Client: The target is Rpo11, a subunit of archaeal DNA-directed RNA polymerase, and the binder is a nanobody, numbered sequentially rather than by an antibody scheme.

Target sequence: MPVKLLKNEGSELRLRLIGEDHTTLQLFRSRLNANPKVEYANYFTGHPDLDEPELFVRVKKGAKADKIVQDLCADIAKEFAGLAN

Starting nanobody: QVQLVESGGGLVQPGGSLRLSCAASGFTISRAMMSWVRQAPGEGFEWVSSILFAGFTADGDSAKGRFTTSRDDAKNTLYLQMSNLQPEDTGVYYCATIAVRGNRVAPGSWGQGTQVTVSS

Structure prediction before any mutation:
């Protein structure tokens, strides 16, 4: 997946995600904003013809935004694993 | 018509290595969340490893420290690099997509599997 790291500074993470669709971005936004350590998460697609989606995550002091996204990915994988078994 | 075809399985001695391939067609692998699962004879499916949003990976307990999931977007192919294989790793290895259904995930497409046998 073409991913461009725009910012990873402890409590903030910004990623540019070439080719990512709204369905996956909506899932991640919803799950991130439900996390009590997340202050704000959203994505932005910009101009439909020119821009690539960007995910923004800001977390509370003492937490790391990249770790929270990694943990969400692990949770999604385990959710899948429970369905496959 | 989504299709997943696993290959690269075979017979290997304990401690050996294998790289499995999952060739994808009918969709772009760089846009998909995907998993490796395996099934030993007479057992249920066991999750091995996944590649997820933004290329993050997650590994099951049996895979940690030994297996690495990766992909080659130009070849539209998912890989599982396995090392230090042991007899308990014997089984059929499948790749599958992780589908997003609303605010949930579900099993997507599956391949037919490739046999891995670890025996001296």

Where does it sit?

Consultant: On a largely hydrophobic site formed by two helices and neighbouring strands. All structures and binding outcomes here are computed, with no measurement behind them.

Client: Each mutant is compared with the working design, the best so far. Take p.Ala54Val in CDR2, where the alanine touches target Val3.

Consultant: It is predicted to be deleterious. Valine reaches target Leu15 as well, but binder Leu52 and Phe53 each lose a contact, so the branch may disturb the loop.

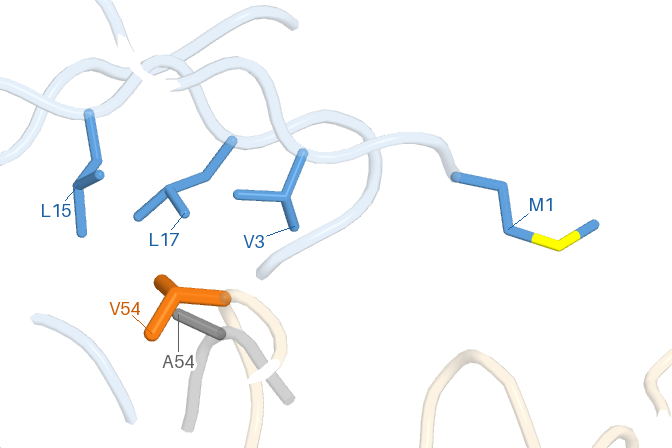
The p.Ala54Val change near target Val3 and Leu15, with the old side chain gray, the new one orange and target residues blue. Only one of the repeated predictions is pictured each time, with dashes for its possible hydrogen bonds; the text counts only contacts that most of the models share.

Client: In CDR3, Ile98 rests on target Phe80, while Val105 meets target Glu79 through packing and a backbone hydrogen bond. What about p.Ile98Leu/p.Val105Ser?

Consultant: Predicted affinity decreases. Leucine trades target Phe80 for Ile76, and serine hydrogen-bonds to the Ile76 backbone but stops packing against Glu79. The lost packing may outweigh the new bond, though neither change is isolated.

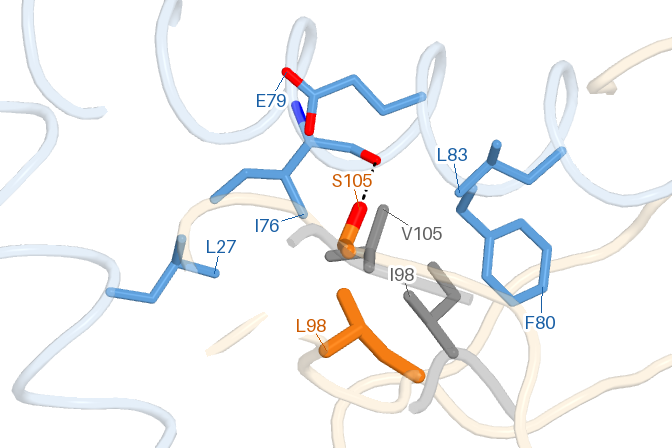
The p.Ile98Leu/p.Val105Ser changes beside target Ile76, Glu79 and Phe80.

Client: Ser35 in CDR1 also touches target Phe80. How does p.Ser35Arg fare?

Consultant: Predicted affinity falls sharply, and no reliable complex emerges. A long, charged side chain probably cannot fit against that ring.

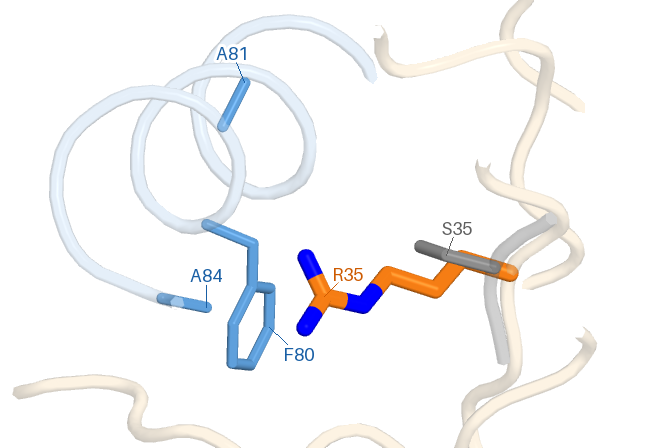
The p.Ser35Arg change near target Phe80 and Ala81.

Client: Consider p.Arg31Tyr/p.Phe56His. Arg31 in CDR1 touches target Gly19, and Phe56 in CDR2 covers target Val69, Gln70 and Cys73.

Consultant: The pair is predicted to be deleterious. Tyrosine keeps the glycine contact, but histidine lets go of target Val69. Its smaller, more polar ring may cover that helix less well, although either change could be responsible.

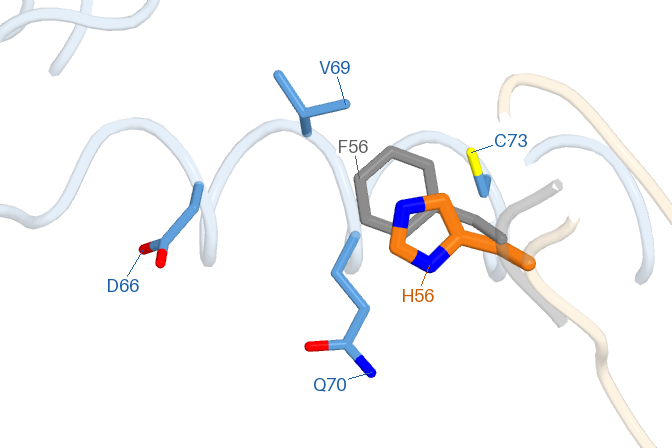
The p.Phe56His change beside target Val69, Gln70 and Cys73.

Client: And p.Pro107Leu, where the CDR3 proline contacts target Leu83?

Consultant: This is predicted to be beneficial and becomes the working design. Leucine spans target Phe80, Leu83 and Ala84. Covering more of this hydrophobic patch plausibly offsets the two backbone hydrogen bonds that CDR3 loses.

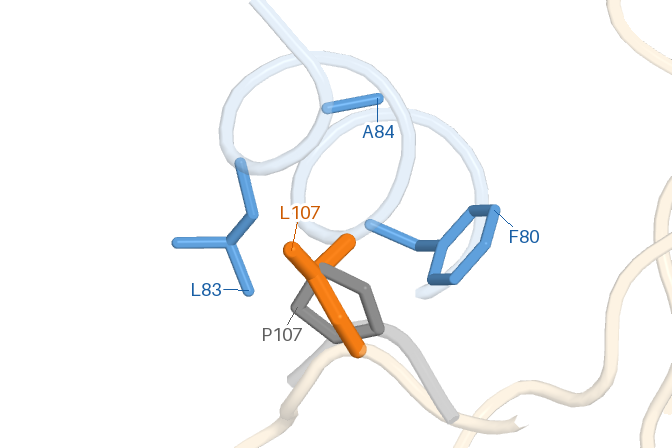
The p.Pro107Leu change with target Phe80, Leu83 and Ala84.

Client: Phe53 in CDR2 nestles among target Leu17, Glu20, Thr24, Leu25, Phe28 and Leu55, while Ala106 in CDR3 only grazes target Phe80 and Leu83. What does p.Phe53Asn/p.Ala106Trp do?

Consultant: It is predicted to be strongly deleterious, leaving the binder's placement uncertain. A small amide likely suits that mostly nonpolar pocket poorly, but the bulky tryptophan could contribute.

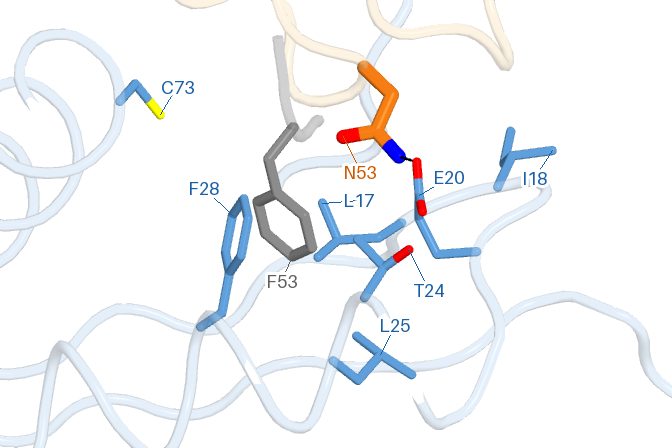
The p.Phe53Asn change among target Leu17, Thr24, Leu25 and Phe28.

Client: Now p.Arg31Thr/p.Phe56Tyr, again replacing the arginine on target Gly19 and the ring over target Val69, Gln70 and Cys73.

Consultant: Predicted affinity increases, and both changes join Leu107 in the working design. The new residues touch the same partners, so contacts explain neither the gain nor which change supplies it.

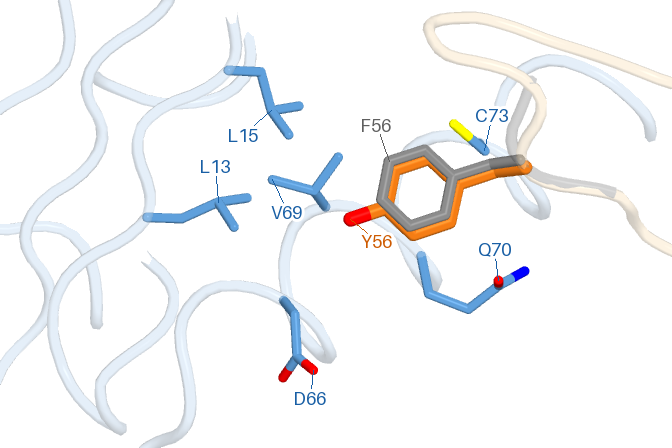
The p.Phe56Tyr change near target Asp66, Val69, Gln70 and Cys73.

Client: Ala58 in CDR2 lies against target Ala74. What happens with p.Ala58Thr?

Consultant: There is a decrease in predicted affinity. Threonine also reaches target Ala77, but binder Phe45 and Asn103 lose hydrogen bonds. A branched, polar group may sit awkwardly against these alanines, though the contacts leave the cause open.

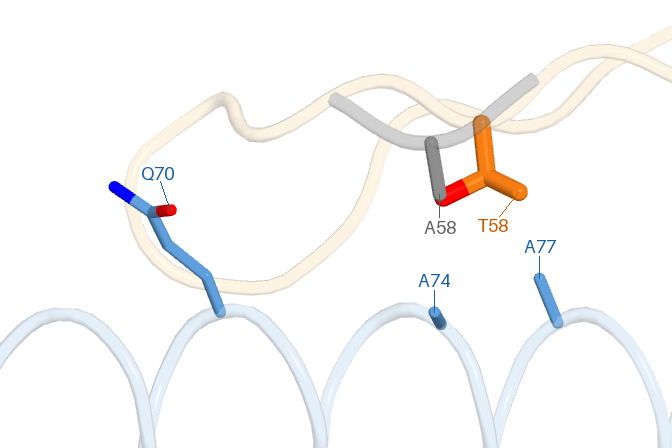
The p.Ala58Thr change facing target Ala74 and Ala77.

Client: How about p.Leu107Ile, at the leucine covering target Phe80, Leu83 and Ala84?

Consultant: It is predicted to be neutral, so leucine stays. Isoleucine meets the same residues, suggesting that the patch accepts either aliphatic shape.

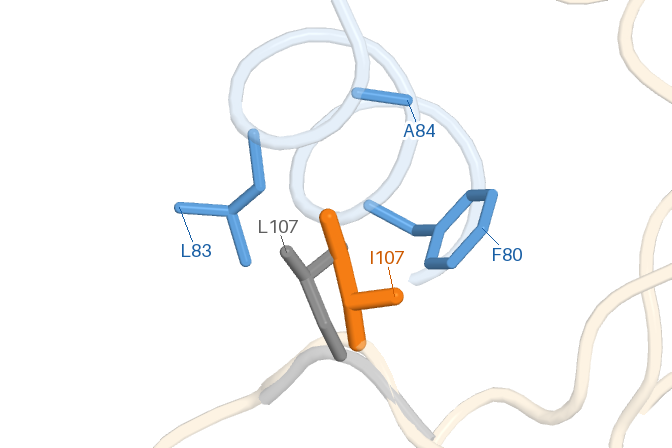
The p.Leu107Ile change with target Phe80, Leu83 and Ala84.

Client: Take p.Val100Pro/p.Leu107Phe, which replaces that same leucine and the CDR3 valine touching target Thr23 and Leu27.

Consultant: Predicted affinity drops steeply. Both positions keep their partners, and proline adds target Thr24, so contacts offer little explanation. Proline might strain the loop, or the ring might be too bulky.

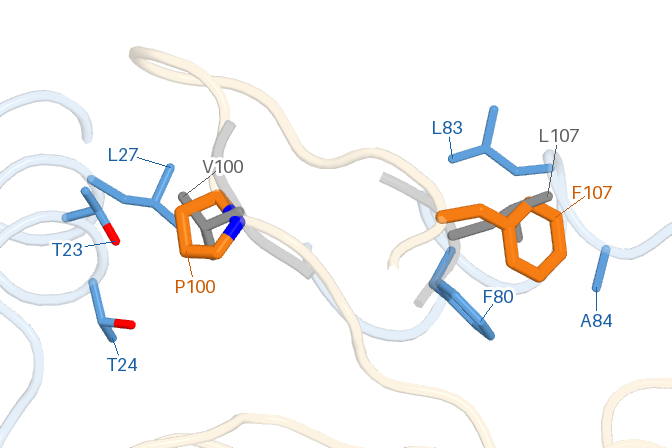
The p.Val100Pro/p.Leu107Phe changes near target Thr23, Leu27, Phe80 and Leu83.

Client: What about p.Phe53Val alone, in the pocket lined by target Leu17, Leu25 and Phe28?

Consultant: The prediction is strongly deleterious, with no trustworthy binding arrangement. Valine is hydrophobic but probably too short to fill the space the ring occupies.

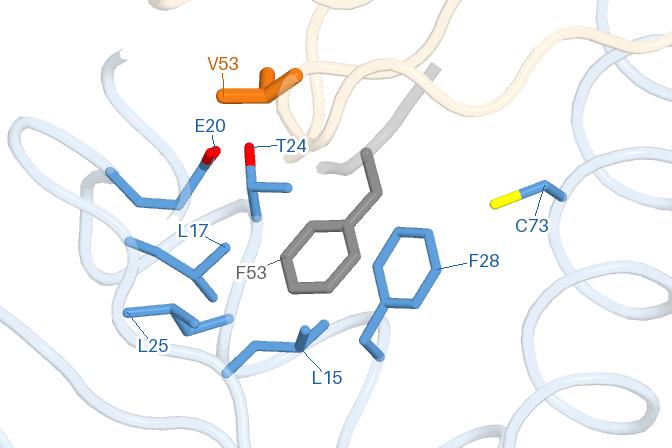
The p.Phe53Val change, overlaid on the working design's pose, near target Leu17, Leu25 and Phe28.

Client: And p.Phe53Thr, in that same pocket?

Consultant: Predicted affinity again decreases greatly, and the binder finds no convincing position. Threonine, valine and asparagine are all much smaller than phenylalanine, so lost bulk is the likeliest common cause.

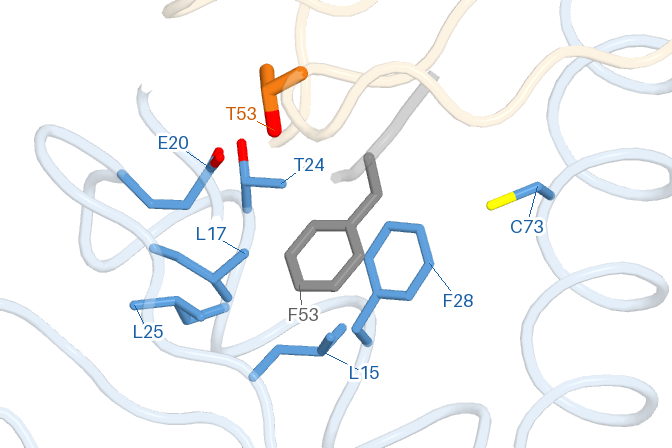
The p.Phe53Thr change, overlaid on the working design's pose, near target Leu17, Thr24 and Phe28.

Client: Consider p.Ser35Asn/p.Tyr56Arg. The serine touches target Phe80, and the tyrosine lies across target Val69, Gln70 and Cys73.

Consultant: Together they are predicted to be highly deleterious, and the complex cannot be modelled with confidence. Asparagine may crowd target Phe80, or arginine may be a poor substitute for a flat ring.

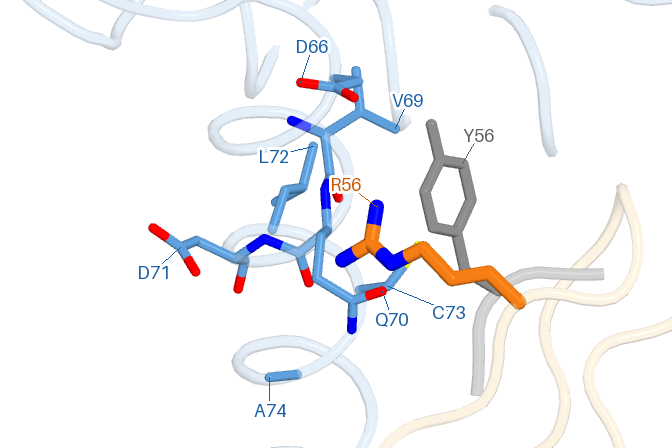
The p.Tyr56Arg change, overlaid on the working design's pose, beside target Val69, Gln70 and Cys73.

Client: Leu52 in CDR2 now contacts target Cys73, Ile76 and Ala77. What does p.Leu52Phe bring?

Consultant: An increase in predicted affinity, so it enters the working design. The ring keeps those partners and probably fills the space against the helix more fully. Elsewhere, binder Thr31 leaves target Gly19 and hydrogen-bonds to Glu20.

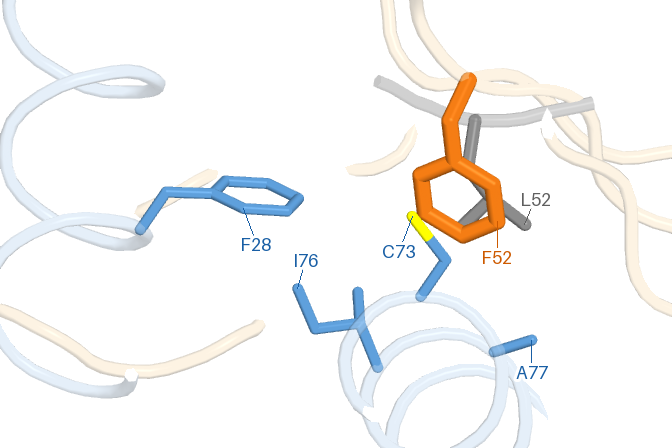
The p.Leu52Phe change among target Phe28, Cys73, Ile76 and Ala77.

Client: Nearby, binder Ser50 only brushes target Ala77. How does p.Ser50Arg do?

Consultant: It is predicted to be severely deleterious, with no dependable model of the complex. Light contact need not mean spare room, and arginine would likely force bulk and charge against a nonpolar surface.

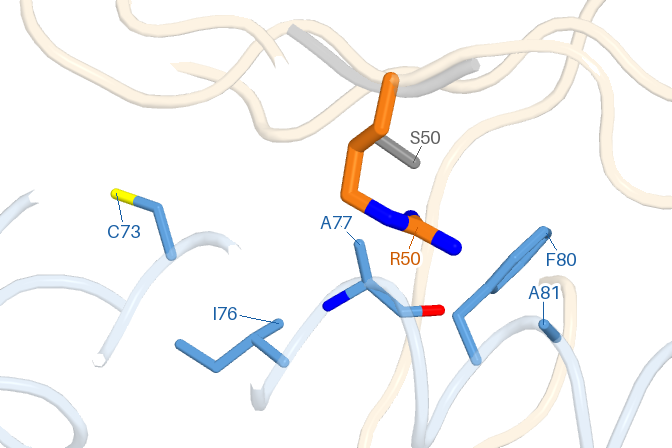
The p.Ser50Arg change, overlaid on the working design's pose, near target Ala77 and Phe80.

Client: Binder Tyr56 now hydrogen-bonds to target Asp66 besides covering Val69, Gln70 and Cys73, and binder Ile98 touches target Phe80. What of p.Tyr56Gln/p.Ile98Leu?

Consultant: Predicted affinity falls a long way, and the docking becomes uncertain. Glutamine can hydrogen-bond but lacks the ring's broad face, which may matter. However, Leu98 also appears in an earlier deleterious pair, so either could be at fault.

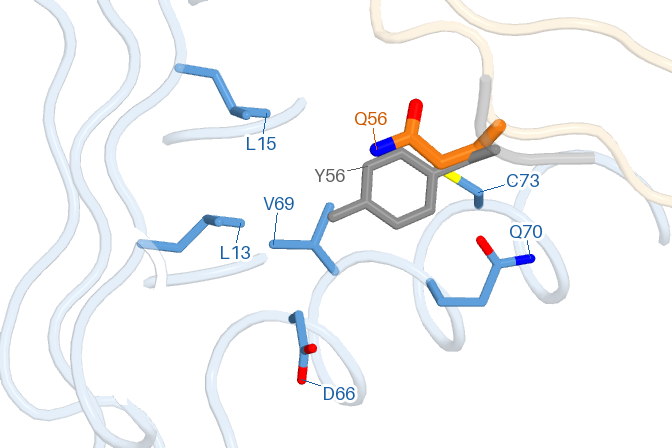
The p.Tyr56Gln change near target Asp66, Val69, Gln70 and Cys73.

Client: Take p.Phe52Trp/p.Ala54Phe. Phe52 sits on target Cys73, Ile76 and Ala77, and Ala54 now touches target Leu15.

Consultant: This is predicted to be strongly deleterious, and no credible complex results. Enlarging both neighbours of binder Phe53 probably overfills the site, though their separate effects are unknown.

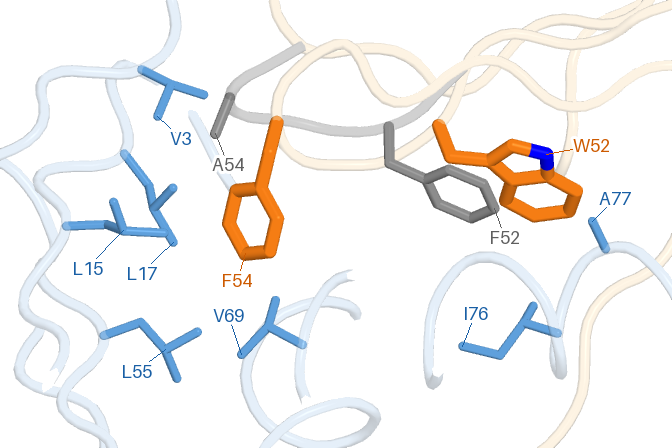
The p.Phe52Trp/p.Ala54Phe changes near target Val3, Leu15, Ile76 and Ala77.

Client: And p.Ala106Met, where the alanine skims target Phe80 and Leu83?

Consultant: Predicted affinity is essentially unchanged, so alanine stays. Methionine makes equally little contact, suggesting that this side chain points away from the site.

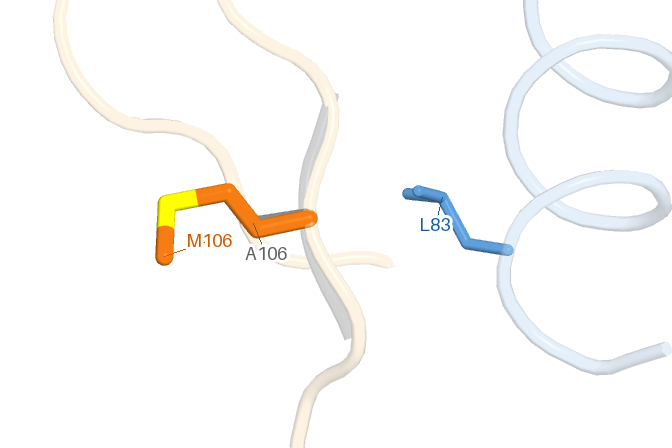
The p.Ala106Met change near target Leu83.

Client: Which design is best overall?

Consultant: The one carrying p.Arg31Thr/p.Leu52Phe/p.Phe56Tyr/p.Pro107Leu. Its predicted affinity is far above the starting nanobody's, and its interface is modelled with confidence.

Final nanobody: QVQLVESGGGLVQPGGSLRLSCAASGFTISTAMMSWVRQAPGEGFEWVSSIFFAGYTADGDSAKGRFTTSRDDAKNTLYLQMSNLQPEDTGVYYCATIAVRGNRVALGSWGQGTQVTVSS

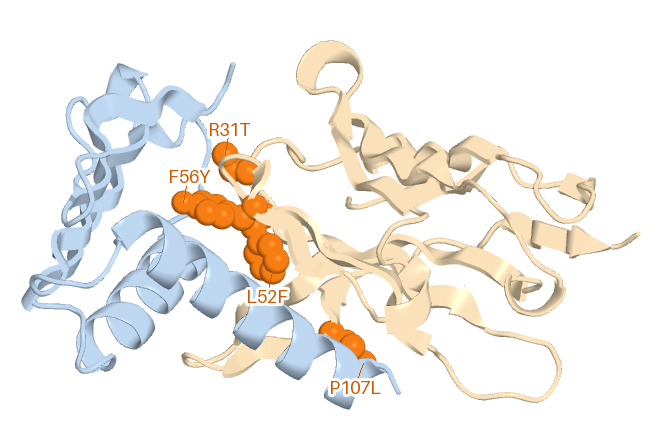
The final complex, with the target pale blue, the binder pale orange and the side chains that differ from the start as orange spheres.

Client: So what does this target want from a binder?

Consultant: The predictions favor a cluster of rings in CDR2. Binder Phe53 fills a pocket that, in the final model, comprises target Leu15, Leu17, Phe28, Leu55 and Val69. Binder Phe52 covers target Cys73, Ile76 and Ala77, and binder Tyr56 lies along the same helix, hydrogen-bonding to target Asp66. That tyrosine shares its credit with binder Thr31, which bonds to target Glu20.

In CDR3 they favor leucine or isoleucine at 107, over target Phe80, Leu83 and Ala84. Binder Ile98, Val100 and Val105 add nonpolar packing, though their replacements appear only in pairs, and position 106 tolerates methionine without a predicted gain.

They favor keeping binder positions 35, 50, 54 and 58 small. They disfavor shrinking Phe53, placing arginine at 35 or 50, and adding bulk merely to gain a contact.